Student: The target is a HepT-like ribonuclease domain-containing protein: MRGGDPGLYIELMAKAARDAIIFVEGLSDQDFLIDEKTQHAVSMCLIVIGENAKRLFAVAPDAMRGHDDIPWISMARMRDRIAHGYEDLHMGVIWKTVRDDLPPLVKALETMLLSYPDPESSTHDRA

The starting nanobody, numbered sequentially, is: QVQLVESGGGLVQAGGSLRLSCAASGYTKSIGYMGWYRQAPGKERELVAGIDLKDGETYYADSVKGRFTISRDNAKNTVYLQMNSLKPEDTAVYYCAARNRNLLRVWYWGQGTQVTVSS

Here is the predicted structure of the unmutated complex.
């Protein structure tokens, strides 16, 4: 992935957040704490979210200033905690992030995305 | 393929009104959002108004709130932009846009319709 495409970074964050929410559907917190496969899948989603938040800051920091409702710093910090200290990270923290923080984040990102259309996108693209 | 066709643009005096229409055709099941964007010479294309086709939620740029209204006719796959109390700064090419429901970075665009507001 090259160059600065703020809309792409926002879409990738939103998709990863939606995926994490889907992955934990139907689970209790106790189910999640013993489900290592789902823990890894959700942790990767959080990495994608935080990494793309960093990418967005690098190319469009002014865009982020208008969205105090989005916890940009917290998402970048979570990515760092997972990438650099996963073994010490309590899975209850991951659980609360996905359950409490991701649903409002998805709504905020999808709204933000409407201001970053892709005028060069294909008018003949297929679904 | 999705095609978008705008209509309703033109020349109007300040304080006047126009109604833009955008009809979608082709594989319209792929559309999850439709909206209006505008571009004045030398400026970037900017959001004017949009509507989420799943839940009907509407979005407006601050500069048009209270003056412009987006609406839809689901039976015709058509969205409308009612523009009231028009100002010279509303002068731009207005583009209809649609966003693919499922695919990243897939936007569909109309060819645009000129709106010119004279003082």
């Amino acid at each position: 992935m090259r160059g600065g495409d703020p809309g792409l970074y926002i879409e990738l964050m939103a998709k990863a957040a939606r995926d994490a929410i889907i992955f934990v559907e139907g689970l209790s917190d106790q189910d999640f704490l013993i489900d290592e496969k789902t823990q890894h899948a959700v942790s990767m989603c959080l990495i994608v979210i935080g990494e793309n938040a960093k990418r967005l800051f690098a190319v469009a920091p002014d865009a982020m200033r208008g969205h105090d409702d989005i916890p940009w710093i917290s998402m970048a910090r979570m990515r760092d905690r997972i990438a650099h200290g996963y073994e010490d990270l309590h899975m209850g923290v991951i659980w609360k992030t996905v359950r409490d923080d991701l649903p409002p984040l998805v709504k905020a990102l999808e709204t933000m995305l409407l201001s970053y259309p892709d005028p060069e996108s294909s008018t003949h693209d297929r679904a | 393929q999705v095609q978008l066709v705008e209509s309703g643009g033109g020349l109007v005096q300040a304080g006047g009104s126009l109604r833009l229409s955008c009809a979608a055709s082709g594989y319209t099941k792929s559309i999850g959002y439709m909206g209006w964007y505008r571009q004045a010479p030398g400026k970037e294309r900017e959001l004017v108004a949009g509507i989420d086709l799943k839940d009907g939620e509407t979005y407006y740029a601050d500069s048009v709130k209270g003056r412009f209204t987006i609406s839809r006719d689901n039976a015709k796959n058509t969205v409308y932009l009612q523009m009231n109390s028009l100002k010279p700064e509303d002068t731009a090419v207005y583009y209809c846009a649609a966003r693919n429901r499922n695919l990243l970075r897939v936007w569909y665009w109309g060819q645009g319709t000129q709106v010119t507001v004279s003082s």

Tutor: All structures and effects of sequence changes here are computed predictions, not measurements.

Student: True or false: Tyr33Ala in CDR1 is predicted to favor binding.

Tutor: False; predicted binding is essentially unaffected, so the parent sequence stays. Tyr33 rests against target Leu114, which alanine hardly reaches. Elsewhere, binder Leu47 meets Leu114 and new salt bridges form to target Lys107, while binder Arg99 loses its bridge to target Glu11. These changes may offset each other.

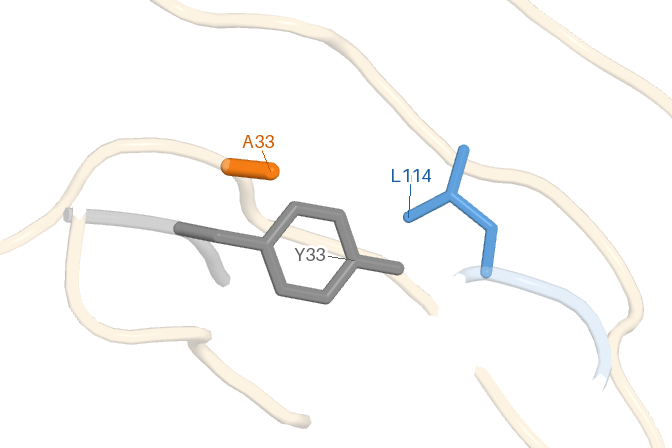
Tyr33Ala beside target Leu114, with the old side chain gray, the new one orange and target residues blue. Dashes in these pictures mark polar contacts in a single prediction; the text counts only contacts that most of the models share.

Student: How should Leu104Tyr in CDR3 rank against the parent sequence?

Tutor: Below it in predicted binding. Leu104 lies against target Glu11, Leu12 and Lys15, whereas the variant cannot be placed reliably. A bulky, rigid ring may fit poorly here.

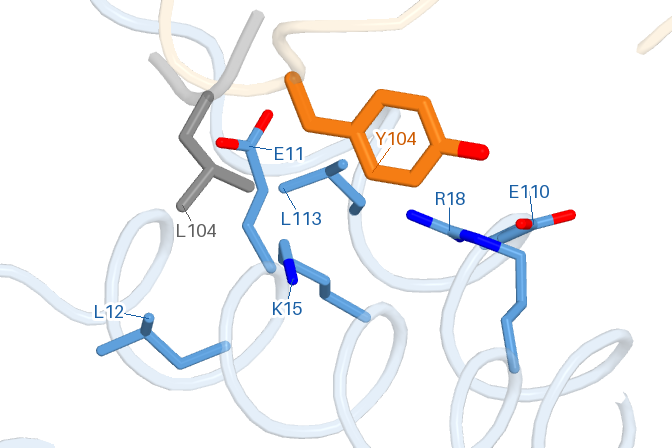
Leu104Tyr overlaid on the earlier pose, near target Glu11, Leu12 and Lys15.

Student: Is Trp107Phe in CDR3 expected to enhance affinity, reduce it or be neutral?

Tutor: Enhance it, making this the parent sequence. Tryptophan contacts target Pro117 and Asp118, with a backbone hydrogen bond to Ser121. The pose shifts, and phenylalanine sits against Leu114 and Pro117, a nonpolar patch that plausibly suits the smaller ring. Binder Asp52 and Asp55 gain salt bridges to target Lys107, though Arg99 loses its bridge to target Glu11.

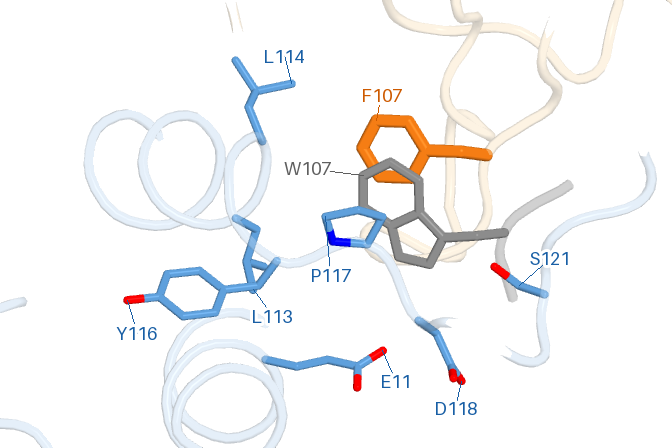
Trp107Phe among target Leu114, Pro117, Asp118 and Ser121.

Student: Which way does Leu104Phe shift predicted affinity?

Tutor: Sharply downward. In the shifted pose, Leu104 touches target Glu110 and Leu113. Phenylalanine touches both too, but binder Phe107 loses target Leu114 while gaining a backbone hydrogen bond to Ser121. Perhaps a ring at 104 disturbs the loop's fit.

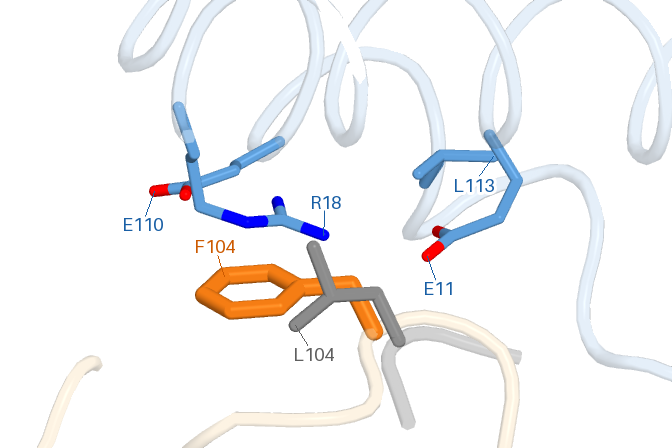
Leu104Phe near target Glu110 and Leu113.

Student: Where does Asp52Trp with Tyr108Ser land?

Tutor: Below the parent sequence, by prediction. In CDR2, tryptophan trades Asp52's salt bridge with target Lys107 for packing against Lys107, Thr111 and Leu114, and binder Asp55 loses its bridge too. Binder position 108 makes no lasting contact either way. Lost charge pairing could explain the drop, though neither substitution is isolated.

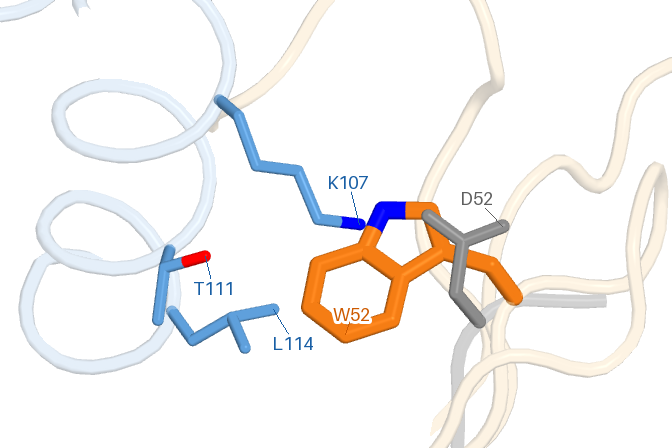
Asp52Trp beside target Lys107, Thr111 and Leu114.

Student: True or false: Gly32Ala with Leu104Phe would favor binding in the model.

Tutor: False; it strongly disfavors predicted binding. Gly32 in CDR1 has no stable target contact, Leu104 touches target Glu110 and Leu113, and the variant has no dependable placement. Leu104Phe causes a large drop alone, so this says little about Gly32Ala.

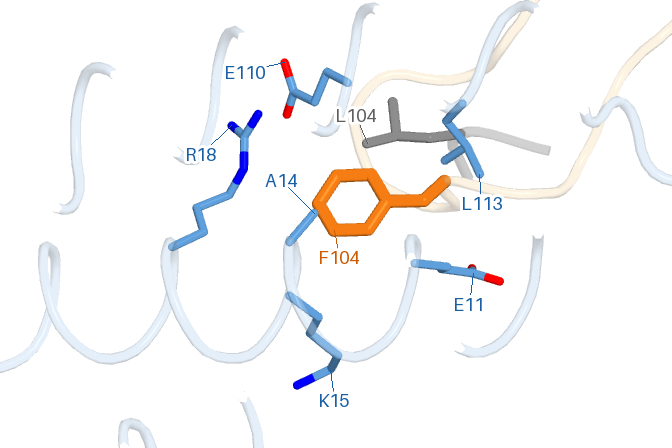
Leu104Phe with target Arg18, Glu110 and Leu113.

Student: How should Asn102Gln with Val106Thr rank?

Tutor: Above the parent sequence in predicted binding, so both CDR3 substitutions carry forward. Asn102 has a backbone hydrogen bond with target Arg18, which glutamine only grazes, while binder Leu104 gains contact with Arg18. Threonine keeps valine's contact with target Ser121, and its hydroxyl may suit that polar neighbor. Binder Asp52 also approaches the like-charged target Glu110. The contacts don't clearly explain the gain, and neither substitution can claim it alone.

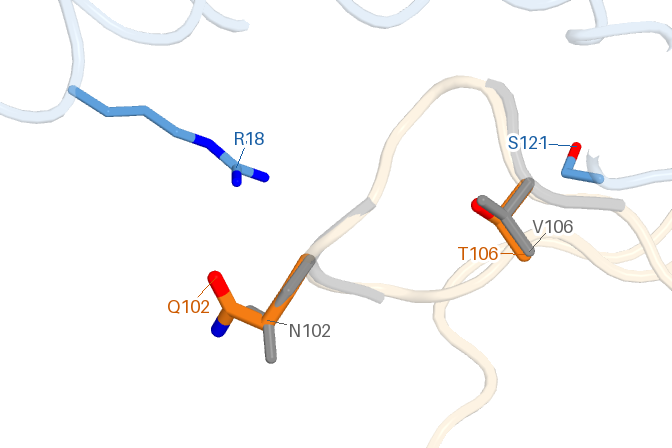
Asn102Gln and Val106Thr with target Arg18 and Ser121.

Student: How would you classify the expected effect of Asp52Glu with Thr106Asp?

Tutor: Affinity-reducing. Glutamate keeps the charge but loses Asp52's salt bridge to target Lys107, and binder Asp55's bridge goes too. Asp106 scarcely meets target Ser121, where threonine nestles. Side-chain length may matter at 52, but either substitution could be responsible.

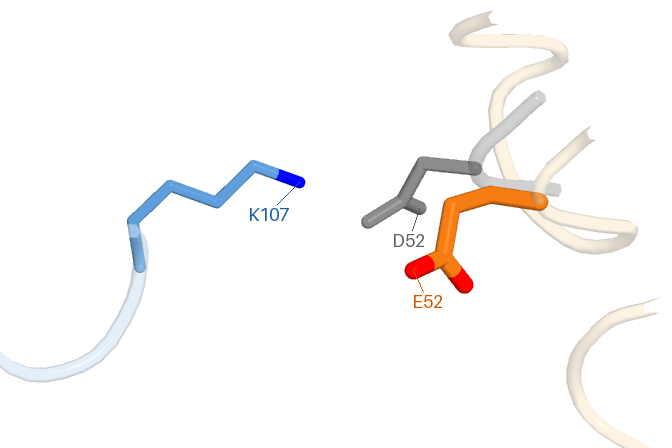
Asp52Glu near target Lys107.

Student: Which way does Tyr33Ala with Lys54Asp move predicted affinity?

Tutor: Upward, and this becomes the parent sequence. Alanine gives up tyrosine's contact with target Leu114, and binder position 54 has no steady contact before or after, so contacts don't explain it. A more negative CDR2 might complement target Lys107. Tyr33Ala is neutral in the starting sequence, but that doesn't settle its role here.

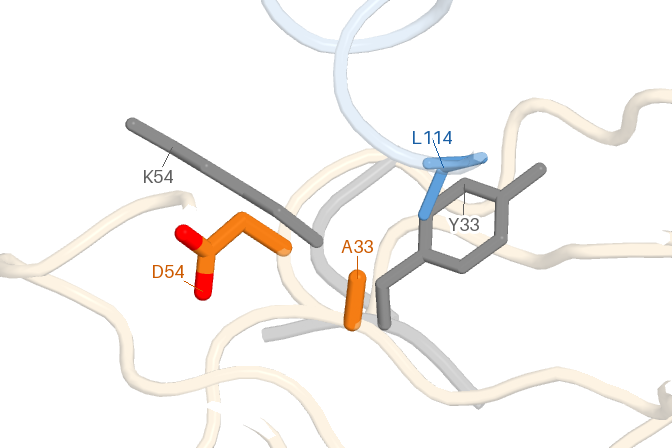
Tyr33Ala and Lys54Asp, shown with target Leu114.

Student: Where does Phe107Thr land?

Tutor: Far below the parent sequence in predicted binding. Phe107 covers target Leu114 and Pro117 and has a backbone hydrogen bond to Ser121. With threonine, no trustworthy arrangement emerges; it is probably too small and polar for that patch.

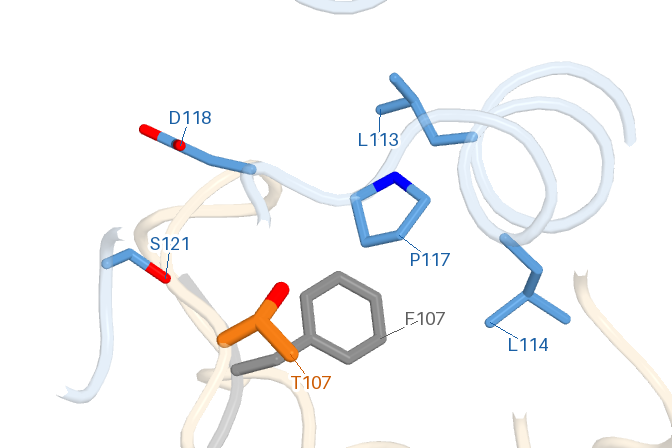
Phe107Thr near target Leu114, Pro117 and Ser121.

Student: True or false: Glu57Asn with Arg99Leu is expected to favor binding.

Tutor: False; expected binding falls steeply. Glu57 in CDR2 forms a salt bridge with target Lys107. Arg99 in CDR3 hydrogen-bonds to target Glu110's backbone and leans on Glu110 and Leu114. The variant's placement is uncertain. Asparagine lacks the charge and leucine the hydrogen-bonding group, so either loss could matter.

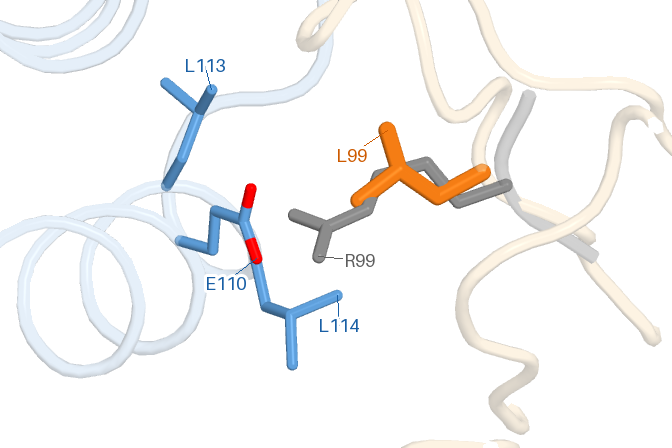
Arg99Leu near target Glu110, Leu113 and Leu114.

Student: How should Phe107Ser rank?

Tutor: Far below the parent sequence, the model predicts. Serine gives up the ring's contacts with target Leu114 and Pro117 and only brushes Asp118 and Ser121. Binder Arg99 also loses target Leu114, and binder Leu104 moves from target Leu113 toward Glu11 and Ala14. The ring appears to seat the whole loop.

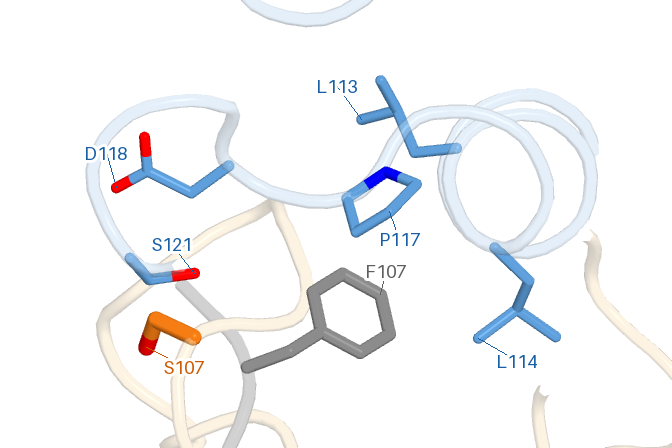
Phe107Ser with target Leu114, Pro117, Asp118 and Ser121.

Student: Is Gly32Ala with Asp52Ser predicted to be enhancing, reducing or neutral?

Tutor: Strongly affinity-reducing. Serine escapes Asp52's closeness to the negative target Glu110 but forfeits the salt bridge with Lys107. Binder position 32 still makes no stable contact. The lost bridge is a plausible cause, although alanine could also restrict a backbone shape that glycine allows.

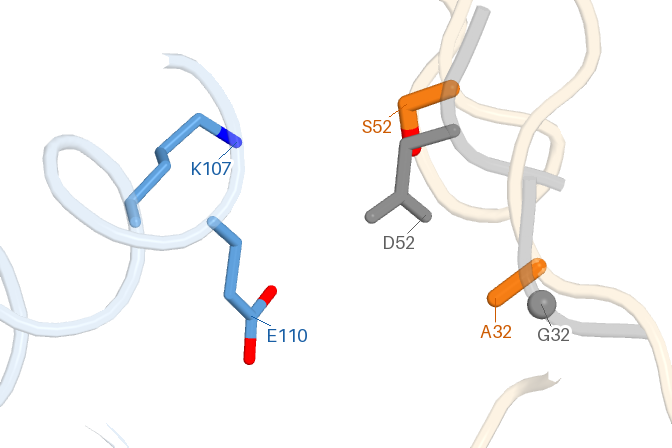
Asp52Ser and Gly32Ala with target Lys107 and Glu110.

Student: In which direction does Thr106Lys with Phe107Thr shift affinity?

Tutor: Steeply downward, in prediction. Position 106 trades its contact with target Ser121 for a glancing one with Asp118. Thr107 keeps target Pro117 but loses Leu114 and the hydrogen bond to Ser121. Binder Arg105 gains a salt bridge to target Asp118, apparently too little to compensate. Phe107Thr causes a large drop alone, leaving lysine's effect unclear.

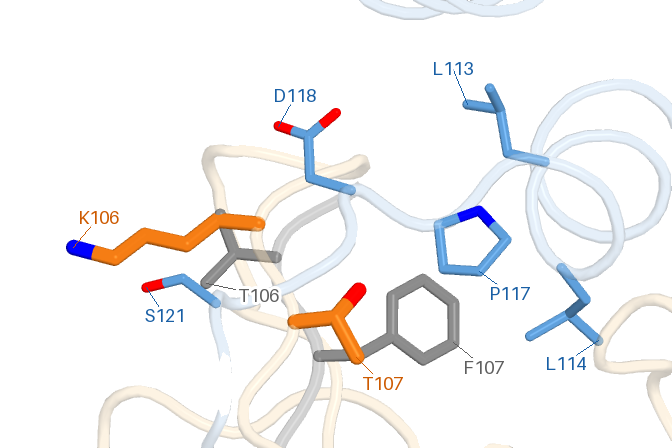
Thr106Lys and Phe107Thr near target Leu114, Pro117, Asp118 and Ser121.

Student: Where does Leu103Ile with Leu104Phe land?

Tutor: Far below the parent sequence in modelled binding. Leu103 has no lasting target contact, while Leu104 fits against target Arg18, Glu110 and Leu113. The variant finds no convincing position, consistent with the other rings at 104, though isoleucine's share is unknown.

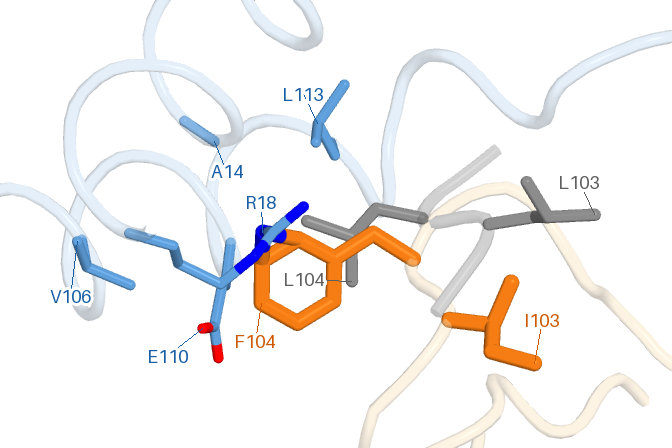
Leu103Ile and Leu104Phe near target Arg18, Glu110 and Leu113.

Student: Which design is best overall?

Tutor: The one carrying Tyr33Ala, Lys54Asp, Asn102Gln, Val106Thr and Trp107Phe: QVQLVESGGGLVQAGGSLRLSCAASGYTKSIGAMGWYRQAPGKERELVAGIDLDDGETYYADSVKGRFTISRDNAKNTVYLQMNSLKPEDTAVYYCAARNRQLLRTFYWGQGTQVTVSS

Its predicted binding is far better than the starting nanobody's, with moderate confidence in the interface.

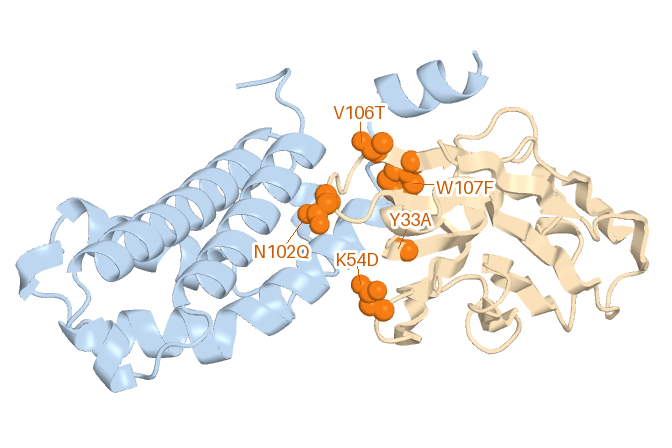
The final complex, with the target pale blue, the binder pale orange and substituted side chains as orange spheres.

Student: What does this target want from a binder?

Tutor: The predictions favor phenylalanine at binder position 107, over target Leu114 and Pro117, and leucine at 104, against target Arg18, Glu110 and Leu113. They also favor an acidic CDR2, with Asp52, Asp55 and Glu57 pairing with target Lys107, though that evidence comes from combined substitutions.

Binder Arg99 hydrogen-bonds to target Glu110's backbone, and binder Arg105 forms a salt bridge with target Asp5. The binder's framework adds Tyr37 and Leu47 at target Leu114, and Trp109 at target Pro117 and Ser122. Of these, only Arg99 is varied, and never alone.

The predictions argue against aromatic rings at binder position 104 and small polar side chains at 107 and, less firmly, against replacing Asp52 or putting a charge at 106.